Editing an antibody Fv against Vibrio cholerae CspA

A phenylalanine on a short helix, beside a lysine and bordering strands rich in aromatic side chains, distinguished the site examined on cold shock-like protein CspA from Vibrio cholerae serotype O1.

The target sequence was: MSQKMTGSVKWFNETKGFGFISQDNGGQDVFVHFKSIVSEGFKTLAEGQRVSFTVEQGKKGPQAAQVTAL

The starting antibody Fv was: VH: EVQLLESGGGLVQPGGSLRLSCAASGFTFSSYNMSWVRQAPGKGLEWVSSITYSGSTTYYADSVKGRFTISRDNSKNTLYLQMNSLRAEDTAVYYCAREDDDDDSYDFYMDVWGQGTTVTVSS VL: QAVLTQPASLSASPGASASLTCTLRSGINVGEYTIYWYQQKPGSPPQYLLRYYSDSDKQQGSGVPSRFSGSKDASANAGILLISGLQSEDEADYYCMIIYRLREVFGGGTKLTVL

Predicted complex (target, then binder):
């Protein structure tokens, strides 16, 4: 069962389509791929953007899913 | 051996519907993002839709948004494309493609492609 | 205006080199994008060849001969696929692709003929 987490975008590279989120709970930084962003139009995140997300286990470790701008 | 096999193509009239399937084997299907890419006769490649490995997020080209629905059943190792309100310009070979990343980067590329299934939309 | 423009065709002799260009629309800087290349032979699905961002950030596809390489020409705002030592089996269609506004966007393709 995935819990809804909150955090801030640490950085996001728009042209490569990925970045990392710093979790509010102090846990490990979480990878975010642009395909995991839930938004209309352009799917990008700004440094410092507040976000809600779940954490899934990807091939290279924890990965954000259902990333929504707060 | 890694394989993708599309099916469900055929001849359909404008306004009709088709459901494409892509059977995956030889790899852990639930670990990979998947895409549909199409190619109209004598034309280039056009990305159609993508779905994340868990199925949690889907993406569509503007030309198909609202008419096509990508989905997956990880328990059956199968990717789907439901195509509604078909138009003549949807006539193409539809490829199923697996996205993978390299070990040192998060760049995703389409590393395995099926042989394609042909959809013809004609009155 | 198309995001990516490729010449429709290119011919070169066996043993020579072919330089296939993928030009980005004005206002889109090639230096910021990874250029992905795919090969498609008649009657077959596409196959991944390689990607190029910079000399320190590039990748050759599995089984792809080293005579295929990527680069960029900043003055032309273009990604480049170089095929050296051309062989008859290199006759194919070649597509470039970028992630633009977080969508996969293909060029129109170049048909390479080896004479």
């Amino acid at each position: 069962m995935s819990q809804k987490m909150t955090g801030s975008v640490k950085w996001f590279n728009e042209t490569k389509g990925f970045g990392f989120i710093s979790q509010d709970n102090g846990g490990q930084d979480v990878f975010v791929h642009f395909k995991s962003i839930v938004s209309e139009g352009f799917k990008t995140l700004a440094e410092g953007q507040r976000v809600s997300f779940t954490v899934e286990q990807g091939k290279k470790g924890p990965q954000a899913a259902q990333v929504t701008a707060l | 051996e890694v394989q993708l096999l599309e099916s469900g193509g055929g001849l359909v009239q404008p306004g009709g519907s088709l459901r494409l399937s892509c059977a995956a084997s030889g790899f852990t299907f639930s670990s990979y993002n998947m895409s549909w890419v199409r190619q109209a006769p004598g034309k280039g490649l056009e990305w159609v839709s993508s779905i994340t490995y868990s199925g949690s997020t889907t993406y569509y080209a503007d030309s198909v948004k609202g008419r096509f629905t990508i989905s997956r059943d990880n328990s059956k190792n199968t990717l789907y494309l439901q195509m509604n309100s078909l138009r003549a310009e949807d006539t193409a070979v539809y490829y199923c493609a697996r996205e993978d990343d390299d070990d040192d980067s998060y760049d995703f590329y389409m590393d395995v492609w099926g042989q394609g299934t042909t959809v013809t939309v004609s009155s | 205006q198309a995001v990516l423009t490729q010449p429709a065709s290119l011919s070169a002799s066996p043993g020579a080199s072919a330089s296939l260009t993928c030009t980005l629309r004005s206002g889109i800087n090639v230096g910021e994008y990874t250029i992905y290349w795919y090969q498609q032979k008649p009657g077959s699905p596409p196959q991944y060849l390689l990607r190029y961002y910079s000399d320190s950030d590039k990748q050759q596809g599995s089984g792809v001969p080293s005579r295929f390489s990527g680069s960029k020409d900043a003055s032309a705002n273009a990604g480049i696929l170089l095929i050296s030592g051309l062989q008859s089996e290199d006759e194919a269609d070649y597509y470039c692709m970028i992630i633009y506004r977080l969508r996969e966007v293909f060029g129109g393709g170049t048909k390479l003929t080896v004479l």

Binding was never measured, and all structures and outcomes were computed predictions. Binder residues are marked HC (heavy chain) or LC (light chain) and numbered sequentially along each chain; unmarked residues belong to the target. Each variant was compared with the reference, the best design up to that point. The first reference, the starting design, could not be placed reliably on the target.

(1) The first variant combined HC S31→E/HC S54→R/LC D57→W, in CDR-H1, CDR-H2 and CDR-L2, where the original residues had no assignable contacts. The predicted effect was negative. The placement remained uncertain, leaving no structural explanation.

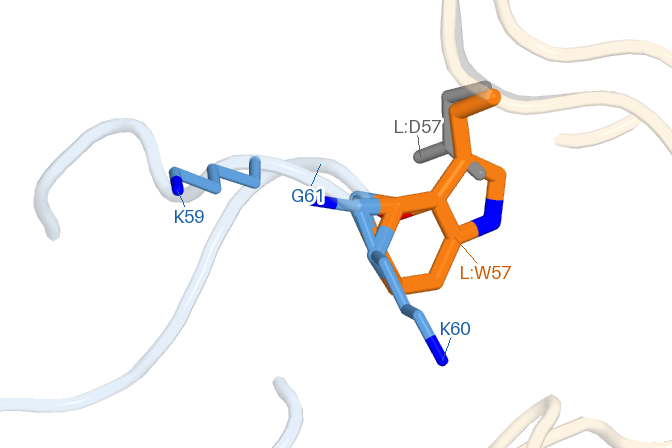
LC D57→W is shown with the old binder overlaid on the new pose, the old side chain gray, the new one orange, and target K59, K60 and G61 blue. Here and below, any dashes link polar atoms that lie close in one sampled model; the text counts only contacts that most of the models share.

(2) HC T58→D/HC D100→E added an acid to CDR-H2 and lengthened one in CDR-H3, both at positions without known partners. The pair was predicted to be damaging. No dependable pose emerged to implicate either edit.

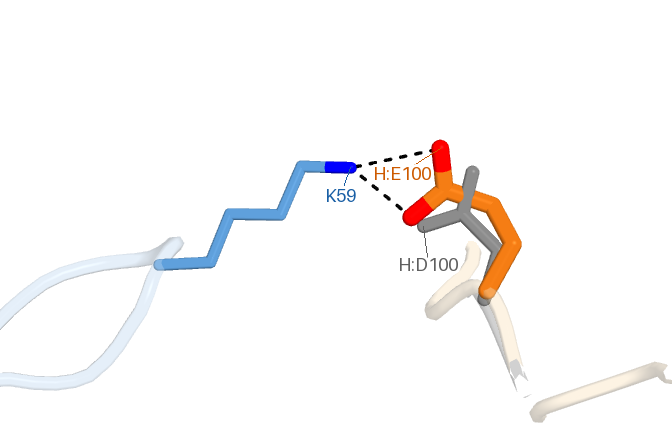
HC D100→E is shown with target K59.

(3) HC E99→R reversed a charge in CDR-H3, where the glutamate's contacts were undefined. Its predicted effect was negative. The position may have disfavored a long cation, although the complex was too uncertain to show why.

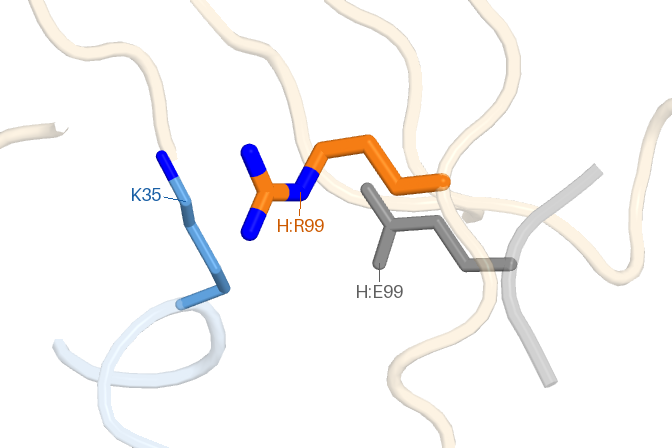
HC E99→R is drawn with target K35.

(4) LC L102→G removed a CDR-L3 side chain that had no established partner. This was predicted to be damaging. Glycine sacrifices hydrophobic surface and loosens a loop, but without a settled pose either explanation was conjecture.

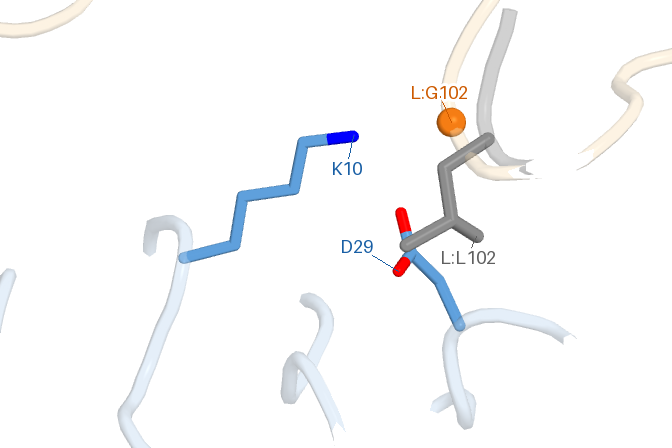
LC L102→G appears with target K10 and D29, the old binder overlaid on the new pose.

(5) HC T52→E/LC E32→S/LC L102→Y altered CDR-H2, CDR-L1 and CDR-L3 residues whose contacts were unknown. The combination was predicted to be tolerated, without gain. The binder's position stayed unresolved, and the edits were not retained.

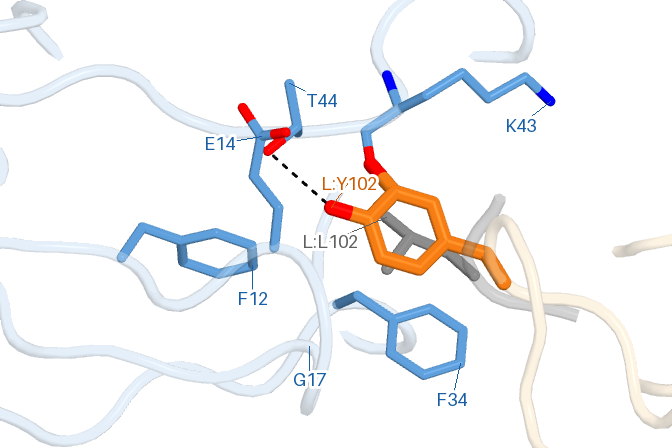
LC L102→Y is shown with target residues including F34, K43 and T44.

(6) HC S50→Y replaced a small CDR-H2 residue, as yet without a partner, with an aromatic one. The predicted effect was neutral, and the serine stayed. The tyrosine lay against target K35, but this contact apparently brought no net benefit.

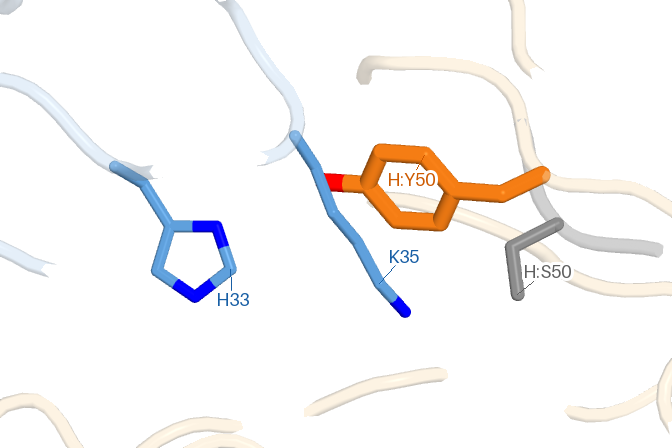
HC S50→Y is drawn with target H33 and K35.

(7) HC S56→T added a methyl group to a CDR-H2 serine with undetermined contacts. It was predicted to be tolerated and left the reference unchanged. The edit was chemically modest, and again no reliable pose resulted.

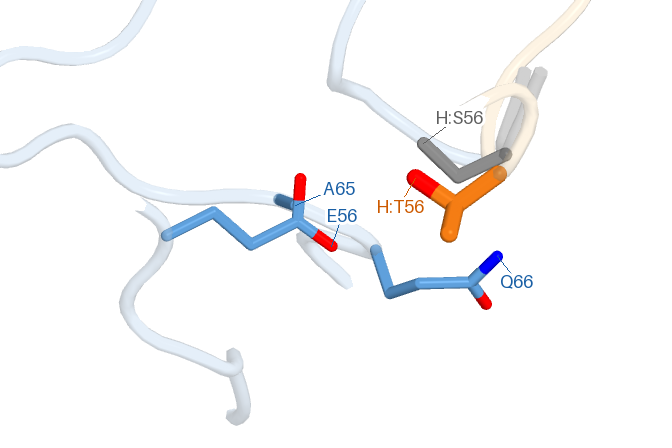
HC S56→T appears with target E56, A65 and Q66.

(8) HC S54→E/LC L102→G paired a new CDR-H2 acid with the earlier glycine edit; neither original residue had defined contacts. The predicted effect was negative. The placement was still uncertain, though variant 4 suggested that the glycine alone could account for the loss.

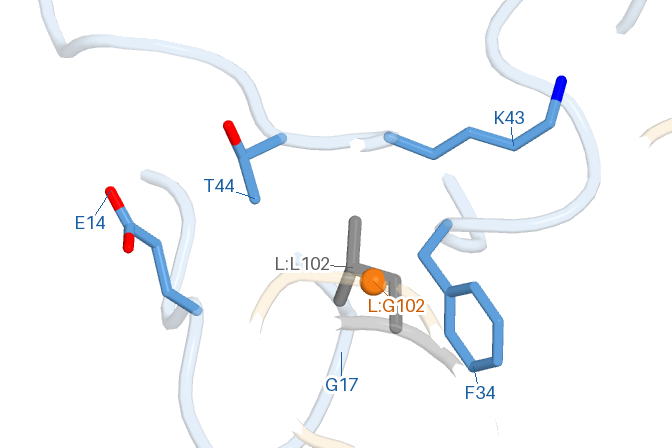
LC L102→G is shown with target residues including F34, K43 and T44.

(9) HC E99→D shortened the CDR-H3 glutamate, still without a known partner, by one methylene. The edit was predicted to be advantageous and entered the reference. In a now interpretable complex, the aspartate formed a salt bridge with target K35. The shorter acid plausibly held its charge better against this helix lysine, which would also explain the poor showing of arginine.

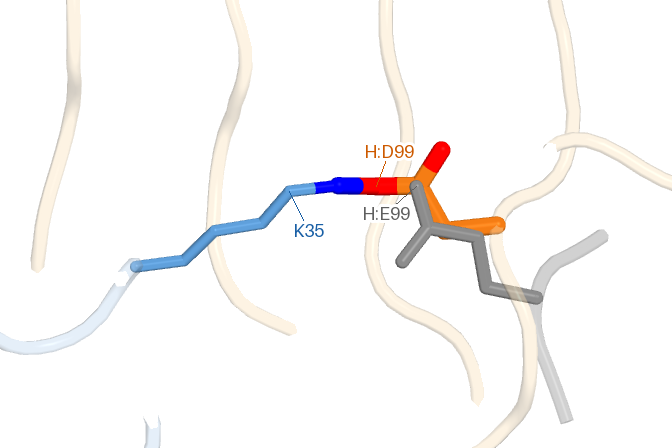
HC E99→D is drawn with target K35.

(10) HC N33→F/HC F108→W/LC R101→A changed CDR-H1, CDR-H3 and CDR-L3. HC N33 had grazed target H33 and K35, HC F108 had rested against K16, G17, F18, H33 and F34, and LC R101 had just reached K43. The predicted effect was positive, and all three edits were carried forward. HC F33 covered target H33 and K35, HC W108 kept only H33, and LC A101 made no lasting contact. Hydrogen bonds appeared from HC S50 to K35 and HC Y53 to Q63, while some packing elsewhere on K35 and I37 was lost. A ring suits a histidine and a lysine's hydrocarbon stem, but its contribution was not isolated.

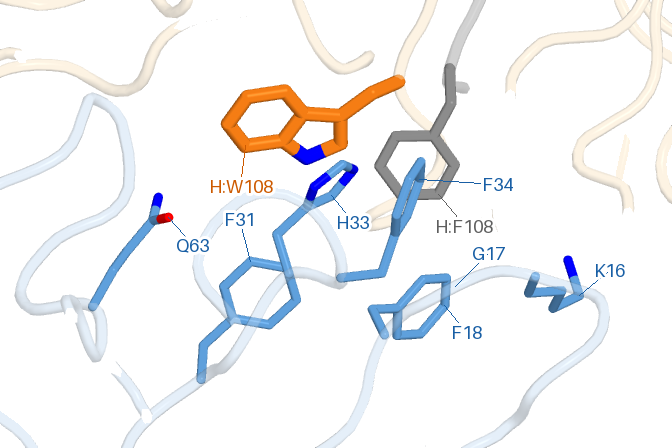
HC F108→W appears with target residues including F18, F31, H33 and F34.

(11) HC F33→Q/HC S56→T replaced the ring over target H33 and K35, and a serine that now hydrogen-bonded to E56 and touched Q66. The variant was predicted to be severely damaging. The binder could no longer be placed reliably. Loss of the ring was the likelier cause, since the threonine had been tolerated before, albeit in a poorly defined complex.

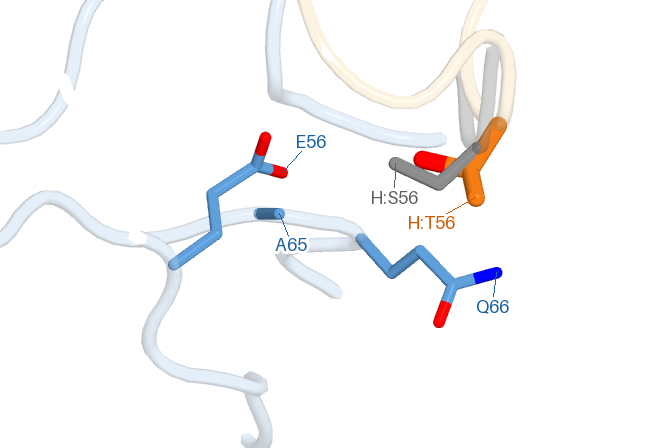
HC S56→T is shown with target E56, A65 and Q66.

(12) HC S50→E/HC D107→Y altered the serine hydrogen-bonded to target K35 and a CDR-H3 aspartate paired with K16. The predicted effect was negative. The glutamate nevertheless formed a salt bridge with K35, and the tyrosine hydrogen-bonded to K16 and lay against F18. Contacts from HC T52 to S36 and LC T34 to K16 disappeared. A second acid beside K35 may have been costly to bury, but the edits could not be separated.

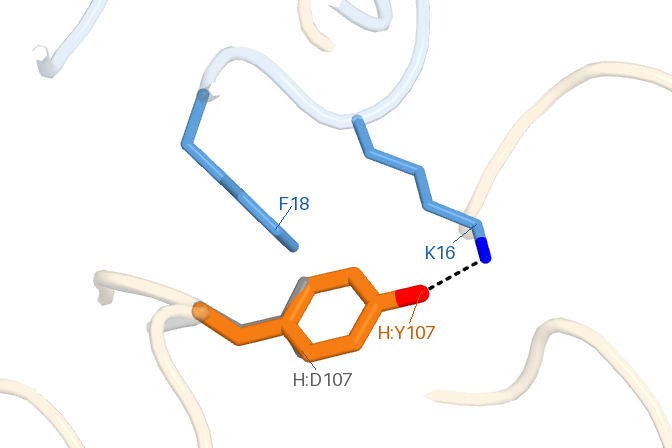
HC D107→Y is drawn with target K16 and F18.

(13) HC F33→S/HC S56→Y/LC I99→W exchanged the ring on target H33 and K35, the serine at E56 and Q66, and a CDR-L3 isoleucine against F34. The predicted effect was strongly negative. No trustworthy pose survived, as in variant 11, which again pointed to the missing ring, although either bulky replacement could have contributed.

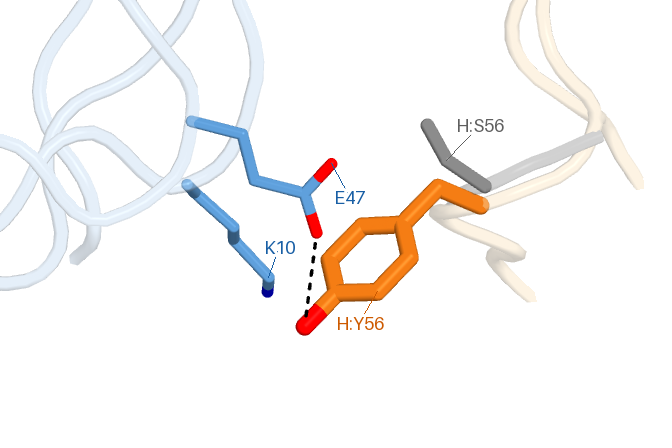
HC S56→Y appears with target K10 and E47, the old binder overlaid on the new pose.

(14) HC Y106→M/LC Y53→E removed a CDR-H3 tyrosine lying on target F18, F20, F31 and K60, and a CDR-L2 tyrosine against K16. This was predicted to be damaging. Methionine retained only F18 and F31; the glutamate formed a salt bridge with K16, which lost its hydrogen bond to LC T34. The new charge pair perhaps failed to repay the thinner coverage of the aromatic strands.

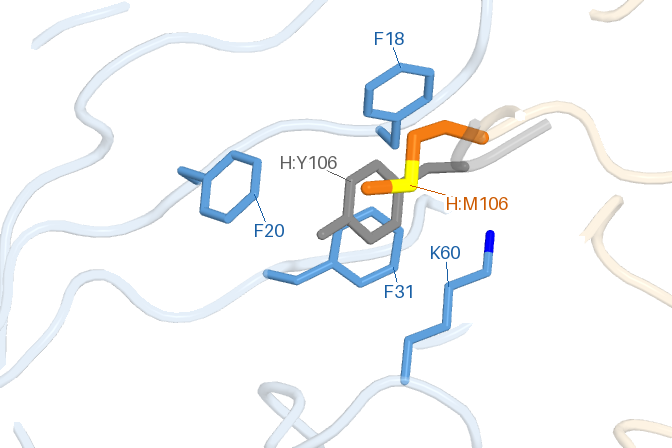
HC Y106→M is shown with target F18, F20, F31 and K60.

(15) HC D99→E restored the longer acid at the salt bridge with target K35. The predicted effect was slightly negative. The bridge persisted, but HC S56 lost its hydrogen bond to E56, HC Y53 left G58, and HC K65 approached the similarly charged K43. The extra methylene probably shifted the binder a little.

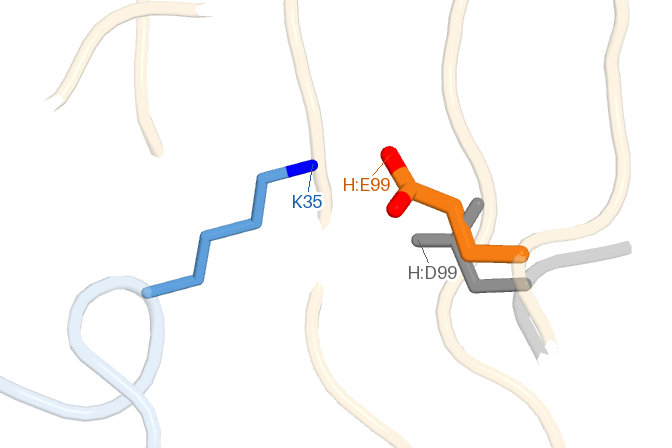
HC D99→E is drawn with target K35.

(16) HC S54→R/HC D107→V replaced a serine hydrogen-bonded to target E56 and the aspartate paired with K16. The pair was predicted to be tolerated and was not adopted. Arginine formed a salt bridge with E56, whereas valine only brushed F18. Gains around E56 may have offset losses at K16.

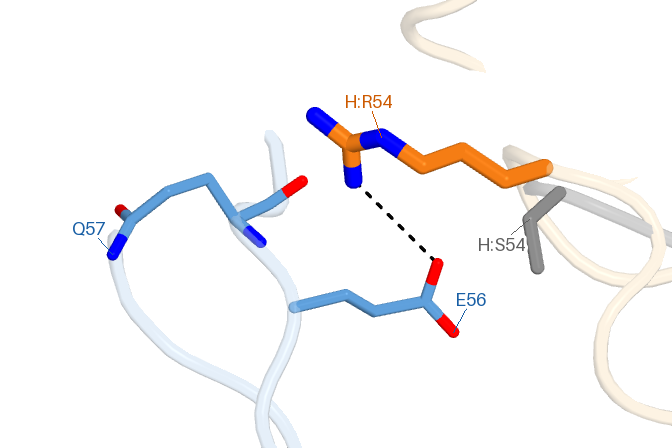
HC S54→R appears with target E56 and Q57.

(17) HC S31→E/HC W108→F changed a CDR-H1 serine that scarcely reached target K59 and reverted the tryptophan resting on H33. The variant was predicted to be advantageous and became the reference. The glutamate lay along K59 without a salt bridge, and the phenylalanine met both F31 and H33, although HC D107 lost its bridge to K16. Either an acid near the lysine loop or a better-fitting ring could have supplied the gain.

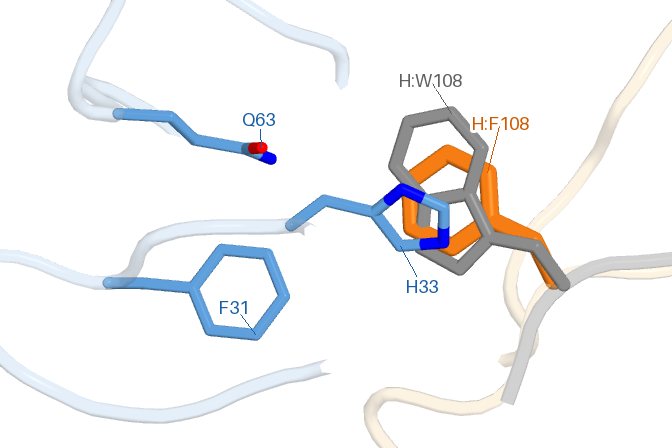
HC W108→F is shown with target F31, H33 and Q63.

(18) LC I99→V trimmed one carbon from the isoleucine against target F34. The edit was predicted to be severely damaging. Valine still touched F34, but HC F108 lost F31 and LC L102 lost T44, while HC E31 and HC S54 gained backbone hydrogen bonds. The binder may have tilted, though these changes did not explain so large a penalty.

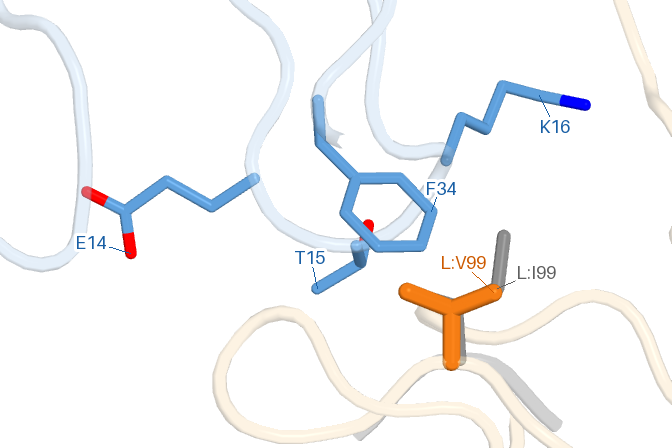
LC I99→V is drawn with target E14, T15, K16 and F34.

The best design overall was variant 17, which carried HC S31→E/HC N33→F/HC E99→D/LC R101→A. It was predicted to be far better than the start, with moderate confidence in its interface.

Its sequence was: VH: EVQLLESGGGLVQPGGSLRLSCAASGFTFSEYFMSWVRQAPGKGLEWVSSITYSGSTTYYADSVKGRFTISRDNSKNTLYLQMNSLRAEDTAVYYCARDDDDDDSYDFYMDVWGQGTTVTVSS VL: QAVLTQPASLSASPGASASLTCTLRSGINVGEYTIYWYQQKPGSPPQYLLRYYSDSDKQQGSGVPSRFSGSKDASANAGILLISGLQSEDEADYYCMIIYALREVFGGGTKLTVL

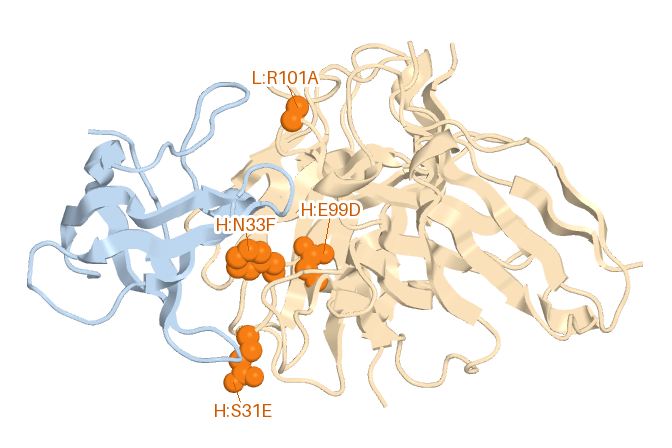
The final complex is shown with the target pale blue, the binder pale orange, and side chains differing from the start as orange spheres.

The predictions favored a binder organized around target H33, F34 and K35. The lysine was best served by a short acid at HC 99, accompanied by HC S50 and a salt bridge from LC E104. Phenylalanine at HC 33 covered H33 and K35, although its support came only from combined edits, and isoleucine at LC 99 suited F34. On the aromatic strands, the favored design placed HC Y106 over F18, F20 and F31, and HC F108 over F31 and H33. At the margins, HC D100 and HC D101 paired with the K59 and K60 loop, CDR-H2 serines hydrogen-bonded to E56, and LC L102 lay against F34, K43 and T44.

The predictions argued against arginine at HC 99, valine at LC 99 and glycine at LC 102, and, less directly, against polar replacements at HC 33. They also gave no reason to pursue salt bridges for their own sake, since variants that added one while disturbing other contacts were at best tolerated.